# Antibody Fv design against a Pirellulaceae oxidoreductase

Target, an oxidoreductase from Pirellulaceae (possibly a single domain): MNSLQLRSATRERNRCSYWDYYVDDRRLADVLDVGDFIPPIGWLGSVTELHFLSMLLRAADGDLSGNRAPLFVCAECADYGCGVLSCNIDRTYEGIVWRDFGMQTDYDDELIVDDRYRDRIYTFDPTEYYRTFSGHYDLAKSGG

Starting Fv, numbered sequentially along each chain: VH: QVQLQQSDAELVKPGASVKISCKASGYTFRSFIIHWVKQKPEQGLEWIGYIWIEFGHTKYNEKFKGKATLTADKSSSTAYMQLNSLTSEDSAVYFCKMEPGLYWGQGTTLTVSS VL: DIVMTQSQKFMSTSLGNRVSVTCKASQNIGFKLAWFQQKPGQSPKTLIYSGGKRASGVPDRFTGSGSGTDFTLTINNVQSEDLAEYFCQQDYKVPFTFGGGTKLEIK

Computed backbone of the complex, before any changes:
Amino acid sequence: MNSLQLRSATRERNRCSYWDYYVDDRRLADVLDVGDFIPPIGWLGSVTELHFLSMLLRAADGDLSGNRAPLFVCAECADYGCGVLSCNIDRTYEGIVWRDFGMQTDYDDELIVDDRYRDRIYTFDPTEYYRTFSGHYDLAKSGG
Amino acid sequence: QVQLQQSDAELVKPGASVKISCKASGYTFRSFIIHWVKQKPEQGLEWIGYIWIEFGHTKYNEKFKGKATLTADKSSSTAYMQLNSLTSEDSAVYFCKMEPGLYWGQGTTLTVSS
Amino acid sequence: DIVMTQSQKFMSTSLGNRVSVTCKASQNIGFKLAWFQQKPGQSPKTLIYSGGKRASGVPDRFTGSGSGTDFTLTINNVQSEDLAEYFCQQDYKVPFTFGGGTKLEIK
């Protein structure tokens, strides 16, 4: 089982505070080498953030082609036209699985699978997974 | 501050090809998309296509397929547009525009004259 | 292709007035619309994106409104430097088409 945590981070360019994914105590953005893209958590306003968290919780369908969930979005606008790193999120007998990472836009159905993302799979304990994102869902809902 | 610097104006003969450049500087983002736009006097603006610099991924307006070829040099943060088989209808100002940030280049005037 | 229509080709106003530039899409494009200002002899400048979000450095007298098919750029307290042509563009579906433009004149 892989571990998952959200840790507070600050984007130096605009001093934006956000929550970053840590998988096995490593910053996932560094492991996947996603550059300037950041998680859509802690900076987008309540309504928008709750929508993203609902997709991560599997409470809503993914809103990208192939029922994919956005993990990392454009740090300037979060518009999928600027690019988004997405994945499949599946509940399996063994746990919650993040797999099939790729870059896409909402301009078409094409998925860019770079060697940085190819064949990466993470499996999380369901109890820990839901506690993590439900905690941040509740935080976003209360305004903070 | 982010700036898009385009190559200088070109005067070329019909049938030739030209390659226009668009270099991003002051940019802190590794991954960005460059759109190309054509403007003729009195005819408004036309979207030509885009290139996603990091990946070399392109999309074209069908009208410009075969006319325009979009490429990039990731290491220099430079996008290029090659225009082929030039005619007087290709005489225009060509702009690049970056996404994110919505910055515009200064424009490159192309004159196709015999 | 999505047709973007700016039915007003020319508009004339006086300093300090409020003007509205309209743009209609041939289909629902949600909020995927931008407004650009182009002054004579210059490159375009982005004013509004995502239907209503103001670009950095743009005065708050410029506002964008609307969604779906009908969009409006409102310029409050018109200044002499607002002499320009205004274009809309959709970024919903390739090809990303522009409106025909609206030239604003200041008397």

All structures and outcomes here were computed rather than measured, and experiments might show different effects on binding.

## Trial 1: heavy F32Y+I33P

Heavy F32Y+I33P, in CDR-H1, strengthened the modelled interaction and became the current lead. Heavy Phe32 had made no steady contact, whereas tyrosine hydrogen-bonded to target Asp36 and packed against Phe37, Cys74 and Cys82. Heavy Pro33 also settled against target Cys82, and heavy His35 and Tyr50 gained hydrogen bonds to target Tyr107 and Asp108, respectively. Although heavy Phe29 lost packing, the loop probably fitted better overall.

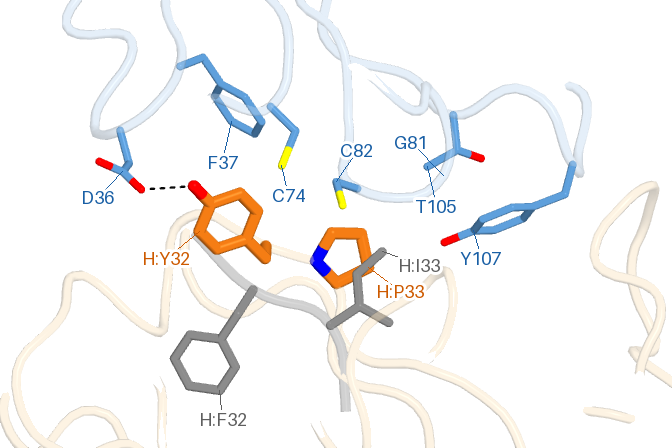
Heavy F32Y+I33P near target Asp36, Phe37 and Cys82, with old side chains in gray, new ones in orange and target residues in blue. Only one of the repeated predictions is pictured each time, with dashes for its possible hydrogen bonds; only those that persist from model to model count as bonds in the text.

## Trial 2: heavy E54D, light D91T

Heavy E54D with light D91T ranked about level with the current lead and was not kept. In CDR-H2, the shorter aspartate preserved the salt bridge to target Arg116 while avoiding the like charge of Asp33. In CDR-L3, threonine removed a similar apposition with target Asp79. Any relief may have been offset by heavy His35 losing its contacts with target Tyr107.

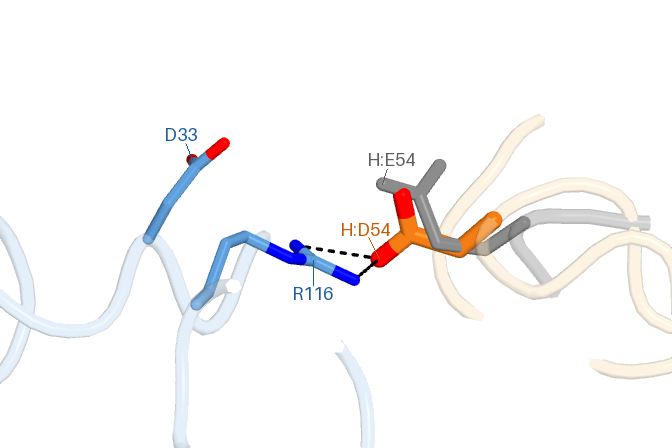
Heavy E54D with target Asp33 and Arg116.

## Trial 3: heavy S31N+W52F

With heavy S31N+W52F, the design ranked far worse, and no reliable pose emerged. Heavy Trp52 had covered target Gly83, Met103, Gln104, Thr105 and Ile112, while heavy Ser31 only grazed the target. A smaller ring at position 52 was the likelier cause, although the mutations were not separated.

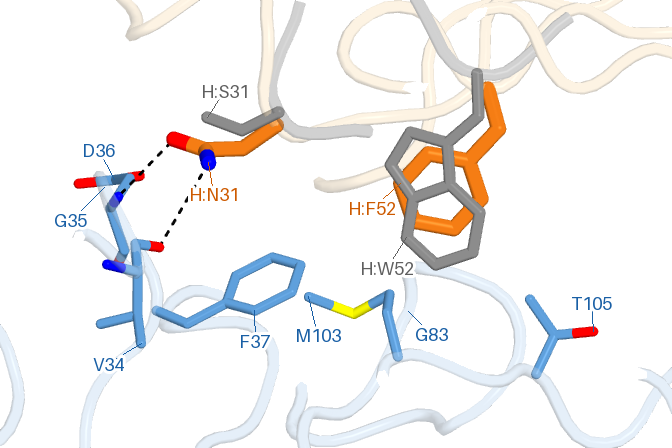
Heavy W52F and S31N with target Asp36, Phe37, Met103 and Thr105.

## Trial 4: heavy Y27D+Y32G

Heavy Y27D+Y32G left the ranking essentially unchanged, so the current lead stood. Glycine gave up heavy Tyr32's hydrogen bond and most of its packing. Heavy Asp27 added a salt bridge to target Arg13, though it also approached Glu76. The new ion pair may have compensated for the missing ring.

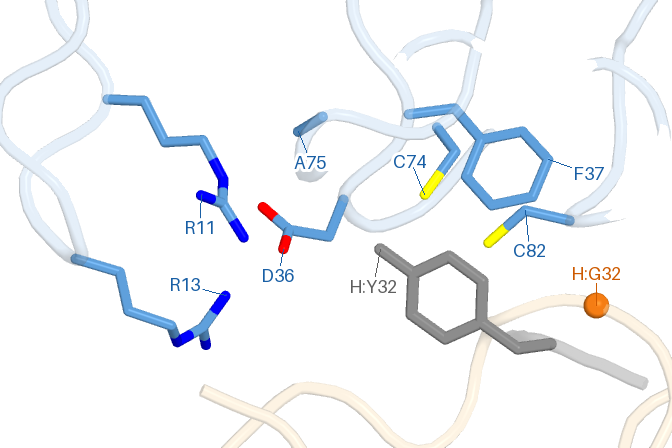
Heavy Y32G with target Asp36, Phe37, Cys74 and Cys82.

## Trial 5: heavy F55P+Y103K, light F96P

The modelled interaction became much weaker with heavy F55P+Y103K and light F96P. Heavy Phe55 had lain against target Met103, Ile112, Asp114 and Tyr117, but proline reached only Ile112. Light Pro96 lost the contact with target Tyr107, and heavy Lys103, replacing a peripheral tyrosine, found no steady partner. Lost aromatic packing, perhaps with backbone strain from the prolines, plausibly explained the decline.

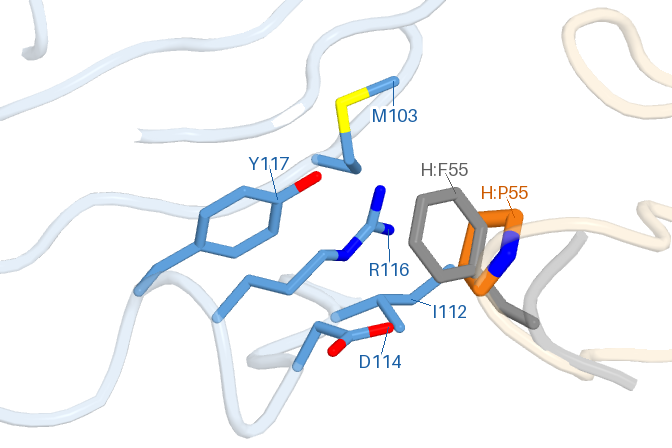
Heavy F55P with target Met103, Ile112, Asp114 and Tyr117.

## Trial 6: heavy Y27F+L102Y

Heavy Y27F+L102Y ranked worse than the current lead. Heavy Phe27 packed against target Arg13 as tyrosine had. In CDR-H3, however, heavy Tyr102 failed to keep leucine's contact with target Cys77, and heavy Glu99 lost its packing against target Tyr107. The bulkier residue may have fitted this loop poorly.

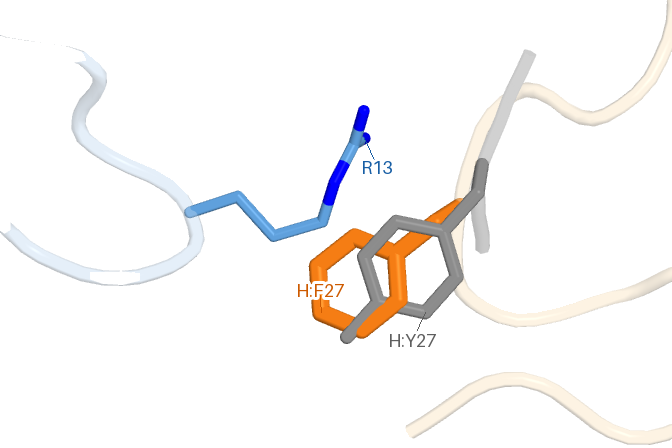
Heavy Y27F with target Arg13.

## Trial 7: heavy F55M+P100A, light K32R

Combining heavy F55M+P100A with light K32R gave a far worse ranking and no dependable pose. The mutations replaced the ring beside target Met103 and Ile112, a rigid proline against Cys77 and Asp79, and a CDR-L1 lysine bridging Asp79 and Asp106. Arginine retained the charge but altered its geometry. Without a pose, the loss could not be traced to any one site.

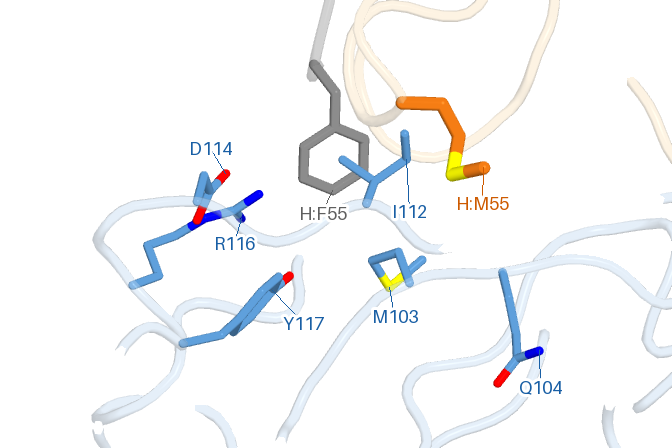
Heavy F55M with target Met103, Ile112 and Tyr117.

## Trial 8: heavy H57Y, light F96L

Heavy H57Y with light F96L ranked better and became the current lead. Heavy Tyr57 kept histidine's packing against target Glu110 and Ile112 and extended to Asp108, forming a hydrogen bond. Heavy Lys59 switched its salt bridge from target Glu110 to Asp108, while light Leu96 still touched target Tyr107. The richer network around Asp108 offered a reasonable explanation, though neither mutation was tested alone.

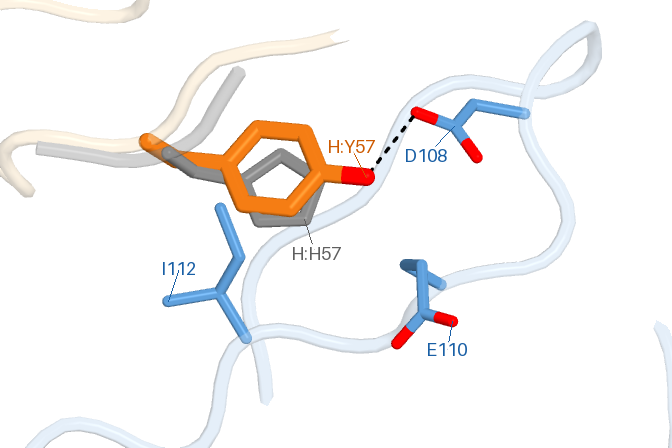
Heavy H57Y with target Asp108, Glu110 and Ile112.

## Trial 9: heavy Y50W+F55L

Heavy Y50W+F55L, both in CDR-H2, greatly weakened the modelled interaction. Heavy Trp50 still packed against target Tyr107 and Asp108 but lacked tyrosine's hydrogen bond to Asp108. Heavy Leu55 kept most of phenylalanine's contacts, missing target Tyr117. These modest losses accompanied a large decline, suggesting that one or both sites needed a precise fit.

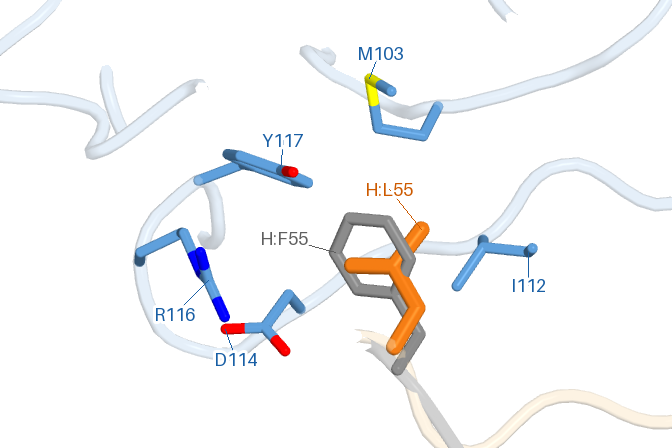
Heavy F55L with target Met103, Ile112, Asp114 and Tyr117.

## Trial 10: heavy S31W+Y50S, light Y92I

The design carrying heavy S31W+Y50S and light Y92I ranked far worse and could not be placed with confidence. Heavy Ser50 lacked the ring and reach with which tyrosine had engaged target Tyr107 and Asp108. Heavy Trp31 may also have crowded target Gly35 to Phe37, which serine had only brushed. Light Tyr92 had offered little direct contact to lose.

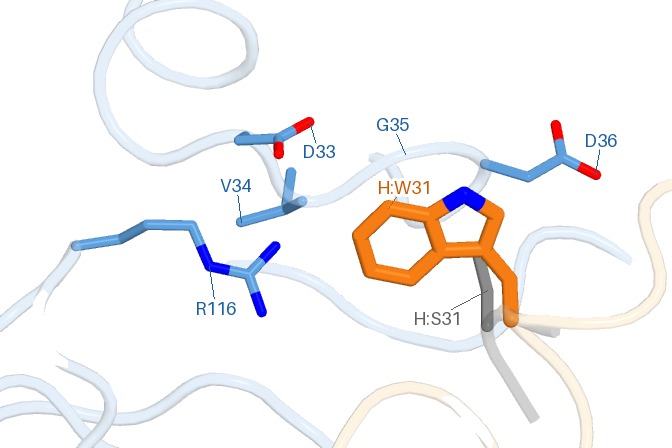
Heavy S31W with target Asp33, Gly35 and Asp36.

## Trial 11: heavy Y57G+G101N

Heavy Y57G+G101N made the modelled interaction much weaker. Glycine abandoned all of heavy Tyr57's contacts with target Asp108, Glu110 and Ile112, and heavy Lys59 moved back from Asp108 to Glu110. Heavy Asn101 found no steady partner where glycine had skimmed target Glu76, and heavy Tyr32 lost its hydrogen bond to target Asp36. The result was consistent with the Asp108 network being important.

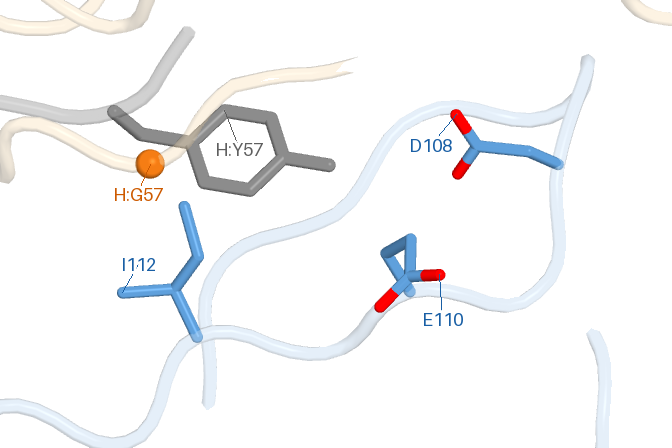
Heavy Y57G with target Asp108, Glu110 and Ile112.

## Trial 12: heavy S31D+Y32R+F55W

Heavy S31D+Y32R+F55W made no appreciable difference to the ranking and was not carried forward. Heavy Asp31 gained a salt bridge to target Arg116, while heavy Arg32 retained only the Phe37 contact. Heavy Trp55 kept the packing against target Met103 and Ile112, lost Tyr117 and hydrogen-bonded to Asp114. Gains and losses apparently balanced, with a large aromatic tolerated at position 55.

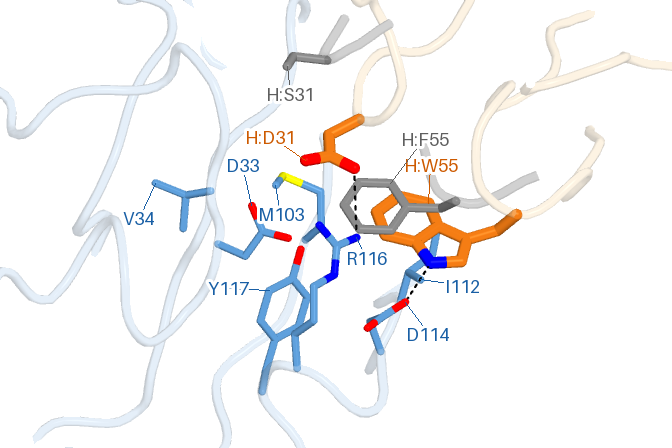
Heavy F55W and S31D with target Met103, Ile112, Asp114 and Arg116.

## Trial 13: heavy Y27R+E54P

The ranking worsened with heavy Y27R+E54P. Heavy Arg27 lost tyrosine's packing against target Arg13, perhaps through charge repulsion, and heavy Pro54 gave up the salt bridge to target Arg116. Neither new residue held a steady contact, so two target arginines each lost a partner.

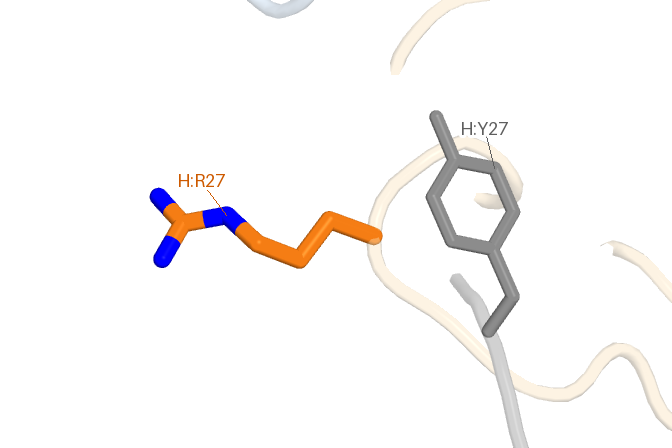
Heavy Y27R, with the old binder laid onto the new pose and no target residue close enough to draw.

## Trial 14: light D91S+Y92D

Light D91S+Y92D ranked about the same, leaving the current lead in place. Light Ser91 removed the like charge near target Asp79, but light Lys32 lost its salt bridge to that residue. Both new side chains merely brushed target Asp106 and Tyr107. As in trial 2, removing light Asp91 brought no net benefit.

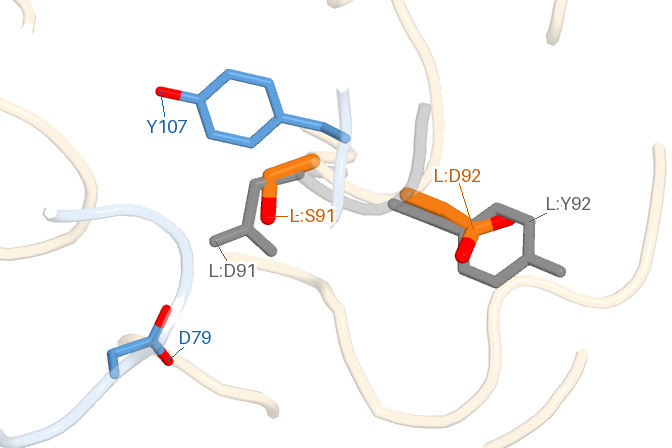
Light D91S+Y92D with target Asp79 and Tyr107.

## Trial 15: heavy E54D+E99G+G101F

With heavy E54D+E99G+G101F, the modelled interaction grew stronger, and this design became the current lead. Heavy Phe101 packed against target Cys77, Asp79 and Cys82, where glycine had made almost no contact. Heavy Gly99 surrendered glutamate's packing against target Gly81 and Cys82, possibly making room, and heavy Pro100 reached target Tyr107. Heavy Asp54 again held target Arg116 while avoiding Asp33. Since E54D had featured in a neutral trial, the remodelled CDR-H3 was the likelier source of improvement.

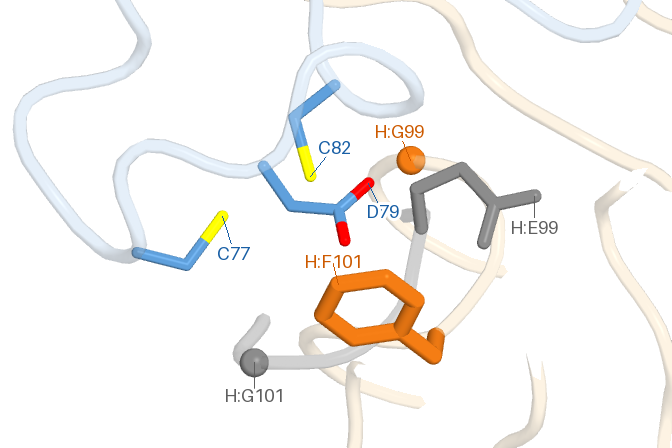
Heavy G101F and E99G with target Cys77, Asp79 and Cys82, the old binder laid onto the new pose.

## Trial 16: heavy Y50F+D54S+L102N

Heavy Y50F+D54S+L102N ranked far worse than the current lead. Heavy Phe50 lacked the hydroxyl that had bonded to target Asp108, and heavy Tyr57 lost its bond there too. Heavy Ser54 could not replace the salt bridge to target Arg116, while heavy Asn102 gave up most of leucine's packing against target Glu76, Cys77 and Cys82. Each loss could have contributed.

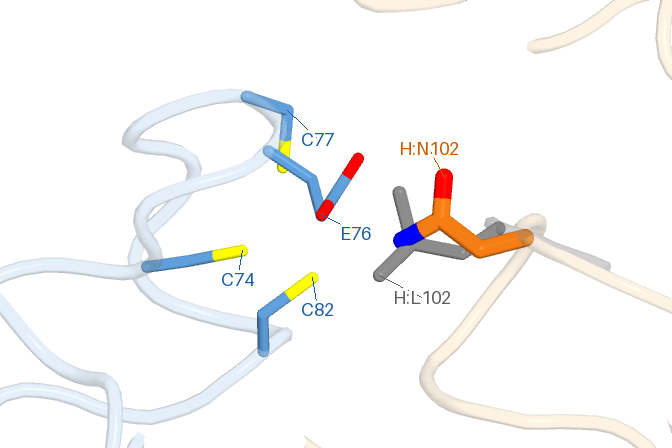
Heavy L102N with target Cys74, Glu76, Cys77 and Cys82.

## The final design and what the target favored

The best design came from trial 15 and carried heavy F32Y+I33P+E54D+H57Y+E99G+G101F with light F96L. It ranked far better than the start, with a confidently predicted interface.

Final sequence: VH: QVQLQQSDAELVKPGASVKISCKASGYTFRSYPIHWVKQKPEQGLEWIGYIWIDFGYTKYNEKFKGKATLTADKSSSTAYMQLNSLTSEDSAVYFCKMGPFLYWGQGTTLTVSS VL: DIVMTQSQKFMSTSLGNRVSVTCKASQNIGFKLAWFQQKPGQSPKTLIYSGGKRASGVPDRFTGSGSGTDFTLTINNVQSEDLAEYFCQQDYKVPLTFGGGTKLEIK

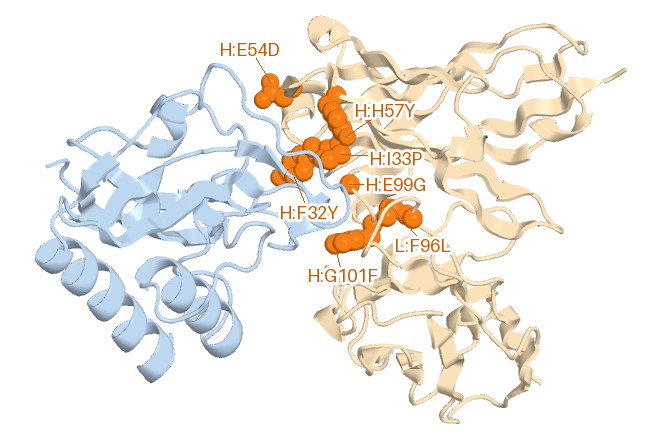
The final complex, with the target in pale blue, the binder in pale orange and side chains that differ from the start as orange spheres.

Because every trial combined mutations, preferences at single positions remained inferences. The predictions favored an aromatic CDR-H2. Heavy Trp52 and a large ring at heavy 55 covered the surface around target Met103 and Ile112. Heavy Tyr50 and Tyr57 donated hydrogen bonds to target Asp108, supported by the charge of heavy Lys59. Beside them, target Tyr107 was enclosed by heavy His35, Tyr50 and Pro100 and light Val94 and Leu96.

The predictions also favored hydrophobic CDR-H3 side chains, heavy Phe101 and Leu102, against target Cys77 and Cys82. Complementary charges flanked these patches, with an acid at heavy 54 for target Arg116 and light Lys32 for target Asp79 and Asp106. Heavy Tyr32 suited target Asp36 and Phe37, but could be replaced when new contacts formed nearby.

The changes to avoid, on these predictions, were replacing heavy Tyr50 or Leu102, shrinking heavy Trp52 or Tyr57, putting a non-aromatic residue at heavy 55, removing the acid at heavy 54, and placing a positive charge beside target Arg13.